Changing a nanobody against the C-glycoside deglycosidase beta subunit

The target is the beta subunit of C-glycoside deglycosidase from Microbacterium trichothecenolyticum. Its binding site is formed mostly by loops, and the binder is a 120-residue nanobody. All structures and binding effects described here come from computation, not from experiment.

Target sequence: MIPDRIIEQGTLRTDGPRAAVEVRLPWYRALPGSCIAGAELTIDGKTAPAESLRWEMNGAEFTFDELRTNIDEWWFPTDSAVLSGDLDIEADAEHEVTVGLTLYIPYIIISDTETLHIDEKNTKTMKAVAA

Starting nanobody: QVQLQESGGGLVQPGGSLRLSCAASGFTFDDLFMYWVRQAPEKGLEWVSTIIVDMNMIYYKDSVKGRFTVSRDNAKNTLYLQMNSLKPEDAAQYYCAAILEIGPGITKYRGQGTQVTVSS

Here is the predicted structure of the unmutated complex.
């Protein structure tokens, strides 16, 4: 695990009804979209509705339902993705951002019936910038 | 030029012990995911153990827990499998494998294997 690398510091943005933050892969190897099983975005203790979440990588934006079947787009450890959701936050103010990620690592076998999955959260405080 | 070479196989009686070695070259043991796998005649590959080197985490197949132990010697770039209390069902060609590449696919490297025979 690379827990301090999930939230990219200084990347919190808002356009009013939505907030966005850059996230880095907390794993050593690239993963396809289908291995990005879920996320959670919480700012100042308020969690964005799950259905409002969007995942942006490789120049395209996905819902998590769309990611579930995407084997062609890959998230690399050297690249940021953008996680956004419906949260109304104040620009030019400090906010506490928590991102949760659920990732599947299908090639790491940990038992006769299981492969590795990652369920991790990362919290950072930063100023929101108007988009 | 990644190479893996297994050694240390042989013939033992039930209840005996062997220590297998997996010598690696062309890479170092830093950010690696390594496996021991085995194949009995006319069987598919069977997973034995997973080693996540950077996290120092080791997982074992249930039927070998408590009998097999993985260790490593970073100075020799060598992974070991200590096999104790061997049973006839442990007889197989044993391979070490590594995953080294990042990308759209998974690149796996495997040695030639070493034979373990368990017979009375």
């Amino acid at each position: 695990m690379i827990p301090d690398r999930i939230i990219e510091q200084g990347t919190l943005r808002t356009d009013g009804p939505r907030a966005a933050v850059e996230v880095r892969l907390p794993w050593y190897r690239a993963l396809p979209g289908s291995c990005i099983a879920g996320a959670e975005l919480t700012i100042d203790g308020k969690t964005a509705p799950a259905e409002s979440l969007r995942w942006e990588m490789n120049g395209a934006e996905f819902t998590f339902d769309e990611l579930r079947t995407n084997i062609d787009e890959w998230w690399f450890p050297t690249d940021s993705a953008v996680l956004s959701g419906d949260l109304d936050i104040e620009a030019d103010a400090e906010h506490e951002v928590t991102v949760g990620l659920t990732l599947y690592i299908p090639y790491i076998i940990i038992s006769d019936t299981e492969t590795l999955h990652i369920d991790e959260k990362n919290t950072k405080t930063m100023k929101a910038v108007a988009a | 030029q990644v190479q893996l070479q297994e050694s240390g196989g042989g013939l033992v009686q039930p209840g005996g012990s062997l220590r297998l070695s997996c010598a690696a070259s062309g890479f170092t043991f830093d950010d690696l995911f390594m496996y021991w796998v085995r194949q009995a005649p006319e069987k598919g590959l069977e997973w034995v153990s997973t080693i996540i080197v950077d996290m120092n985490m080791i997982y074992y197949k249930d039927s070998v827990k408590g009998r097999f132990t993985v260790s490593r010697d970073n100075a020799k770039n060598t992974l070991y499998l200590q096999m104790n209390s061997l049973k006839p069902e442990d007889a197989a060609q044993y391979y070490c494998a590594a995953i080294l590449e990042i990308g759209p696919g998974i690149t796996k490297y495997r040695g030639q294997g070493t034979q373990v025979t368990v017979s009375s």

Numbering runs sequentially along each chain, without an antibody scheme. At the start, binder Phe33 in CDR1 bridges two target loops, touching Trp27, Tyr28 and Arg29 on one and Tyr107 and Ile108 on the other. CDR2 and the framework follow the second loop out to target Asp112, while CDR3 reaches target Trp74. This design is the current lead until a variant outranks it.

The first variant, D31Q/I52L/D54F, probably ranks worse. In the lead, binder Asp31 has a backbone hydrogen bond with target Arg29, Ile52 rests on target Ile108, and Asp54 hydrogen-bonds to target Tyr28. The variant cannot be placed reliably, so the fate of these contacts is unknown.

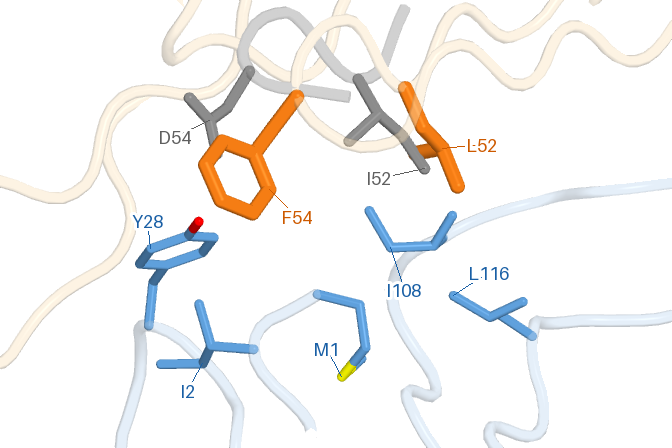
D54F and I52L near target Tyr28 and Ile108, with old side chains gray, new ones orange and target residues blue. The close-ups each come from a single predicted structure, whose polar contacts are dashed; some don't hold up in repeat predictions, and the text doesn't count them.

With F33Y/D54F/I102E, predicted affinity falls. The changes add a hydroxyl to the central ring, remove the carboxylate that bonds to target Tyr28, and replace the isoleucine against target Arg29. Glutamate could in principle pair with that arginine, but no dependable structure emerges to support this.

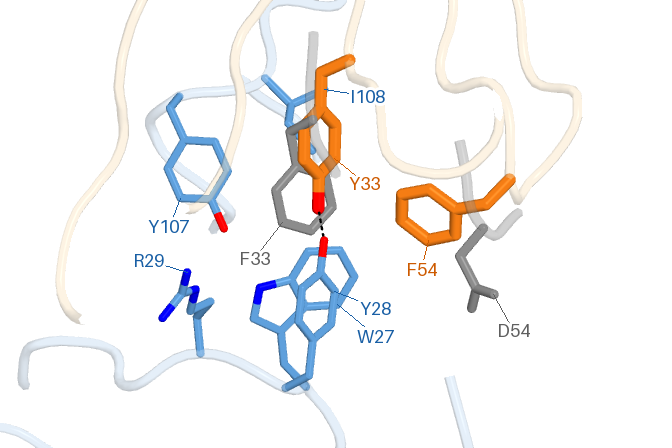
F33Y and D54F with target Trp27, Tyr28 and Tyr107.

F33W/L100Y/P104D is predicted to impair binding, and its placement is uncertain. Tryptophan may be too bulky between the target loops, and aspartate may be a poor substitute for the nonpolar proline against target Trp74. Binder Leu100 only grazes target Arg29 in the lead.

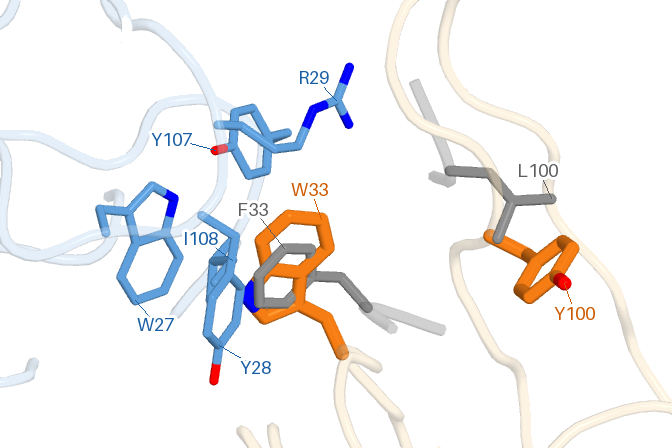
F33W and L100Y with target Arg29 and Tyr107.

The modelled interaction gets weaker with F29L/F33Y/D54H. Binder Phe29 has no lasting target contact, whereas Phe33 and Asp54 both meet target Tyr28. Disturbance around that tyrosine is plausible, though there is no trustworthy complex to inspect.

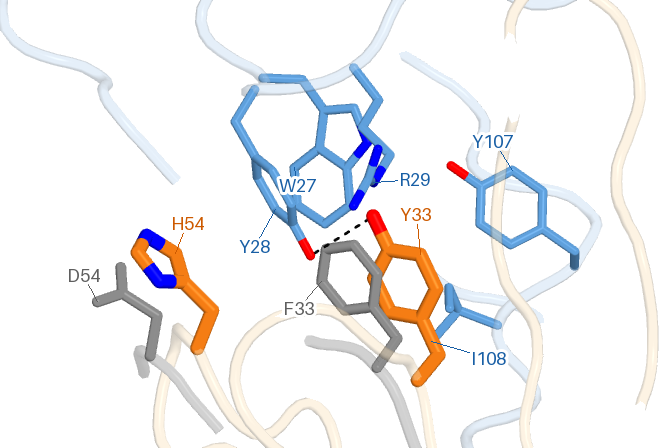
F33Y and D54H with target Tyr28 and Ile108.

M55L/G103D leaves predicted affinity about the same and is not kept. Leucine, hydrophobic like methionine, preserves the contacts with target Met1 and Tyr28. Binder Gly103 brushes target Ala30 and Trp74, while its replacement finds no steady partner. The backbone hydrogen bond with target Arg29 moves from binder Asp31 to Glu101.

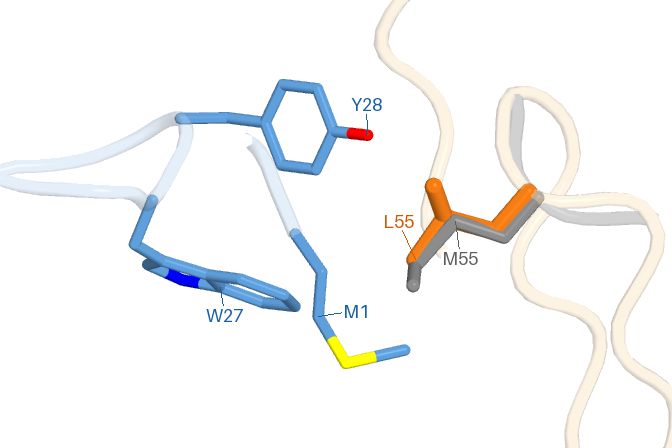
M55L with target Met1, Trp27 and Tyr28.

D54F/M55L ranks worse and yields no reliable arrangement. Both positions lie against target Tyr28 in the lead. Since the previous variant tolerates leucine, suspicion falls on binder Phe54, whose large ring may crowd the tyrosine.

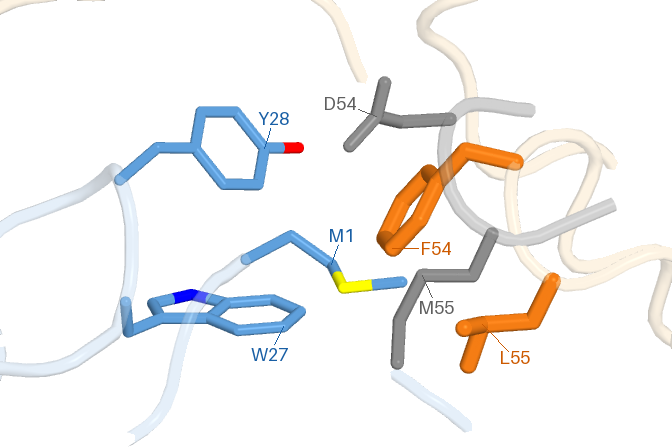
D54F and M55L with target Met1, Trp27 and Tyr28.

For E101V/G103D, predicted affinity is slightly higher, and this becomes the current lead. Binder Glu101 only skims target Arg29, but Val101 lies against target Tyr28, and both new residues form backbone hydrogen bonds with Arg29 as binder Asp31 loses its own. The benefit may come from how CDR3 settles against this loop, with neither change credited alone.

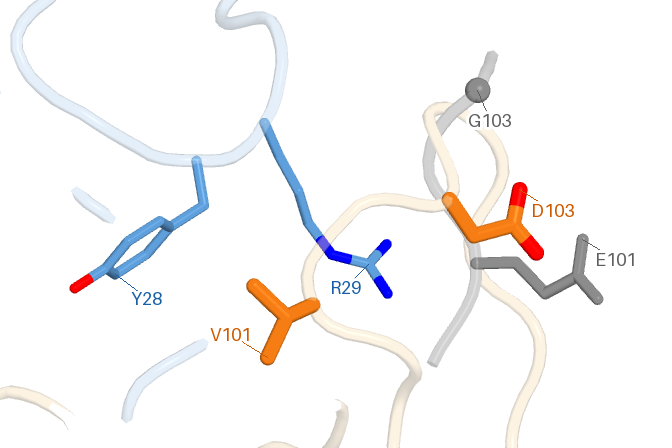
E101V and G103D with target Tyr28 and Arg29, the old binder overlaid on the new pose.

Predicted affinity is lower for F33Y/M55L/I99V, which has no convincing placement. The lead's Phe33 and Met55 both touch target Trp27, while its Ile99 scarcely reaches target Arg29. The hydroxyl or the shorter valine could upset nonpolar packing, but the effects cannot be separated.

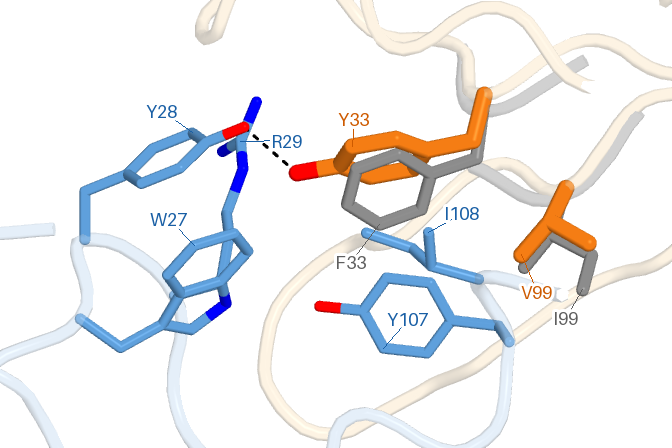
F33Y and I99V with target Trp27, Arg29 and Tyr107, the old binder overlaid on the new pose.

F33M/L100W weakens the modelled interaction and leaves the geometry unresolved. Methionine lacks the flat ring that meets target Trp27, Tyr107 and Ile108. A bulky tryptophan might also displace the backbone through which binder Leu100 now bonds with target Arg29.

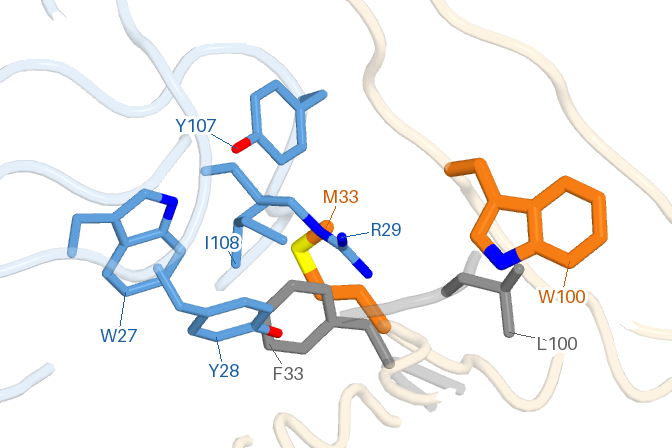
F33M and L100W with target Trp27, Arg29 and Tyr107.

F33Y/D54F/G105T ranks worse, without a dependable structure. Binder Asp54 makes only slight contact with target Tyr28 in this lead, while Gly105 has a backbone hydrogen bond with target Arg29. Branched threonine permits fewer backbone shapes than glycine, which may add to any cost of the aromatic changes.

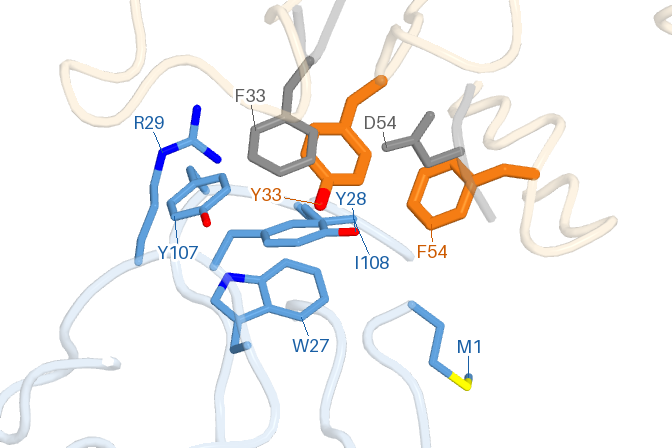
F33Y and D54F with target Met1, Tyr28 and Tyr107.

With Y59M/I106W, predicted affinity is essentially unchanged, so the lead stays. Methionine takes over tyrosine's contact with target Ile110. Binder Ile106 hardly meets target Arg29, whereas Trp106 spreads across target Pro32, Trp74, Pro106 and Tyr107. The nanobody shifts, gaining polar contacts with target Tyr28 and Arg29, but binder Phe33, Ile52 and Met55 lose target Trp27, Ile108 and Met1, respectively. Gains and losses appear to cancel.

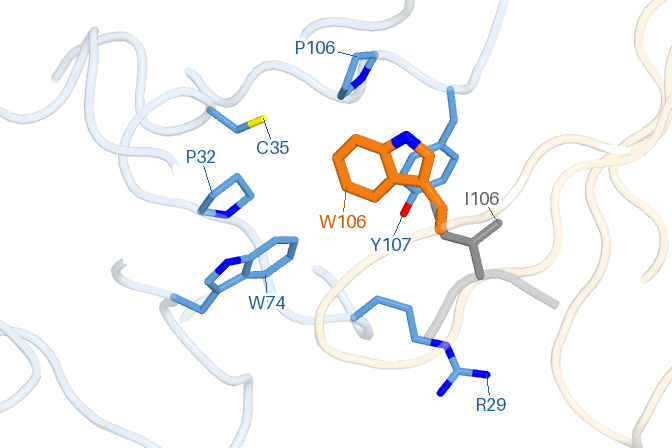
I106W with target Pro32, Trp74, Pro106 and Tyr107.

Y35R/G105W is predicted to impair binding. In the lead, binder Tyr35 hydrogen-bonds to the backbone of target Tyr107, and Gly105 bonds with target Arg29. A flexible charged chain and a large ring could disrupt these bonds, although the variant's position is too uncertain to tell.

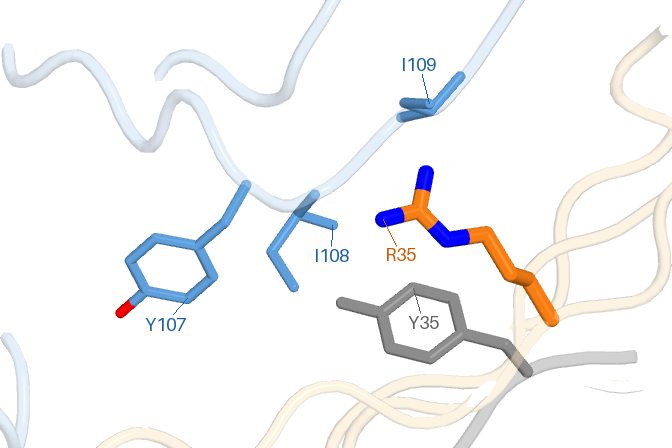
Y35R with target Tyr107, Ile108 and Ile109.

Predicted affinity falls sharply with Y35I/Y59W, and no credible complex emerges. Isoleucine has no hydroxyl to offer the backbone of target Tyr107, and tryptophan adds bulk beside target Ile110. Burying a backbone group without a hydrogen-bond partner is generally costly, which may explain part of the drop.

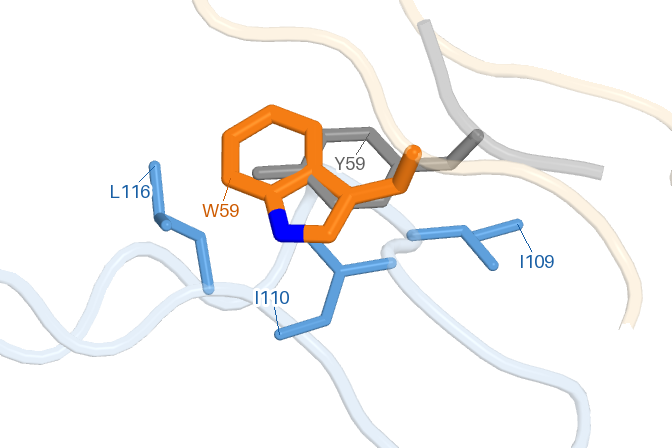
Y59W with target Ile109, Ile110 and Leu116.

M55L/N56G/P104R strengthens the modelled interaction and becomes the current lead. Binder Pro104 has no steady contact in the previous lead, but Arg104 lies against target Trp74, plausibly because its flat, positive end suits an aromatic face. Binder Leu55 keeps target Trp27 and Tyr28 but loses Met1, and position 56 still has no lasting contact. Binder Val101 moves from target Tyr28 to Tyr107, and Leu100 loses its bond with target Arg29. Arginine is an appealing explanation, but it is not tested alone.

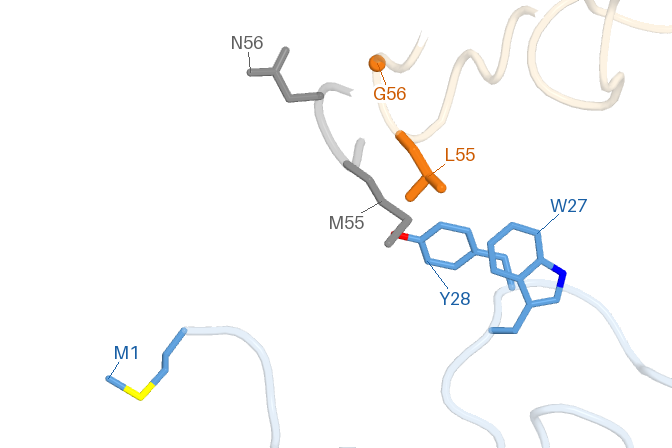
M55L and N56G with target Met1, Trp27 and Tyr28.

F33Y/G105S ranks worse. Binder Tyr33 gains a hydrogen bond to target Tyr28 but gives up phenylalanine's packing against target Trp27 and Arg29. Serine loses glycine's faint contact with target Trp74. New contacts elsewhere, including binder Asp103 against target Phe76, apparently do not compensate.

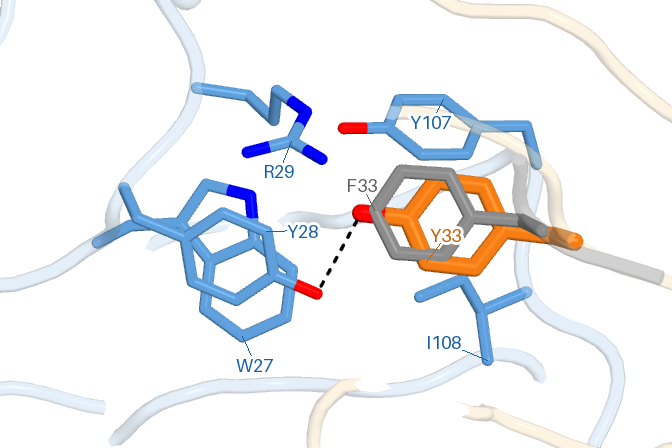
F33Y with target Trp27, Tyr28 and Arg29.

For F33Y/G105T, predicted affinity is far lower, and the binder cannot be positioned reliably. Only threonine in place of serine distinguishes this from the previous variant. Its extra methyl group may strain or crowd CDR3 near target Trp74.

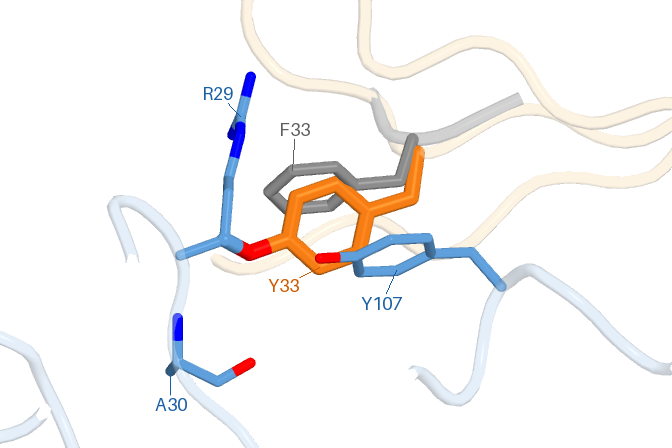
F33Y with target Arg29, Ala30 and Tyr107, the old binder overlaid on the new pose.

F33Y/D54A/G105S ranks about level with the current lead and is not kept. Binder Tyr33 now retains phenylalanine's packing while hydrogen-bonding to target Tyr28, which Ala54 touches as aspartate does. Adding D54A thus offsets the loss seen with F33Y/G105S, perhaps by leaving more room around that target ring.

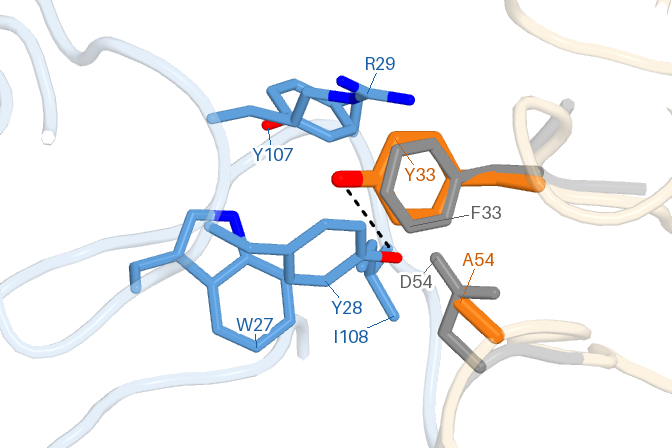
F33Y and D54A with target Trp27, Tyr28 and Arg29.

With D54A/G105S, predicted affinity rises, and both changes are kept. Alanine maintains contact with target Tyr28, possibly avoiding the cost of partly burying a charge. Binder Ser105 has no steady contact, leaving its role unexplained, while Asp103 gains target Phe76. The previous variant differs only in having binder Tyr33, so phenylalanine is favored here despite tyrosine's extra hydrogen bond.

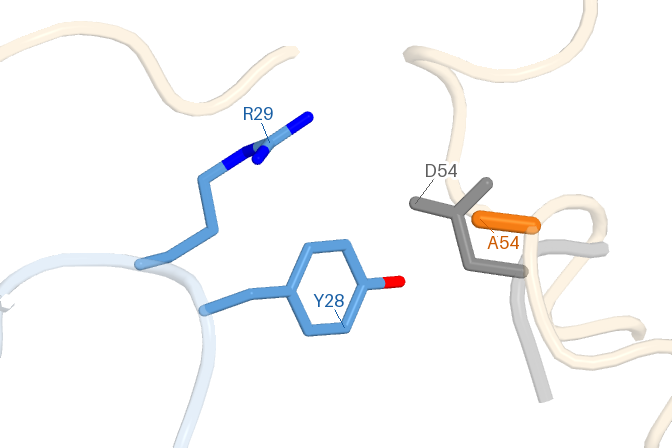
D54A with target Tyr28 and Arg29.

This last variant is the best overall, carrying D54A/M55L/N56G/E101V/G103D/P104R/G105S. It ranks far better than the start, and its interface is predicted with moderate confidence.

Final nanobody: QVQLQESGGGLVQPGGSLRLSCAASGFTFDDLFMYWVRQAPEKGLEWVSTIIVALGMIYYKDSVKGRFTVSRDNAKNTLYLQMNSLKPEDAAQYYCAAILVIDRSITKYRGQGTQVTVSS

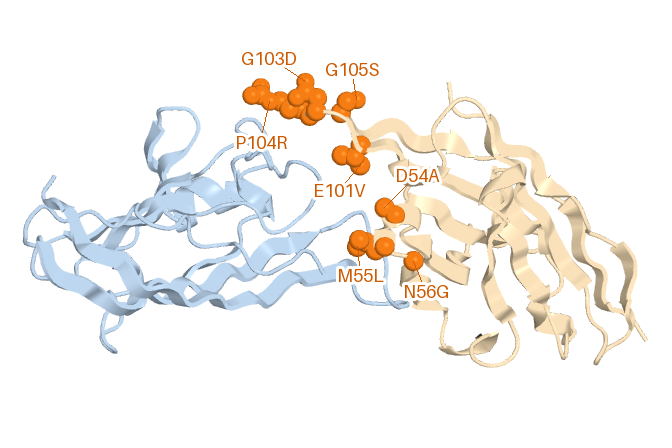
The final complex, with the target pale blue, the binder pale orange and side chains that differ from the start as orange spheres.

The predictions favor a binder that bridges the target's Trp27 to Arg29 and Tyr107 to Ile108 segments with phenylalanine at position 33. Binder Tyr35 and Thr50 supply hydrogen bonds to the target backbone, binder Trp47, Ile52 and Tyr59 cover the target's run of isoleucines, and binder Asp31 and Lys61 form salt bridges with target Arg29 and Asp112. Of these, Trp47, Thr50 and Lys61 are never varied, so their importance rests on contacts alone.

Around target Tyr28, the predictions favor modest nonpolar side chains such as binder Ala54 and Leu55. In CDR3, they favor a combination of Val101 against target Arg29 and Tyr107, with Asp103 and Arg104 over the target's Trp74 and Phe76 patch. They discourage replacing binder Phe33 or Tyr35, placing a ring at position 54, or putting a branched or bulky residue at 105, although most of that evidence comes from changes made together.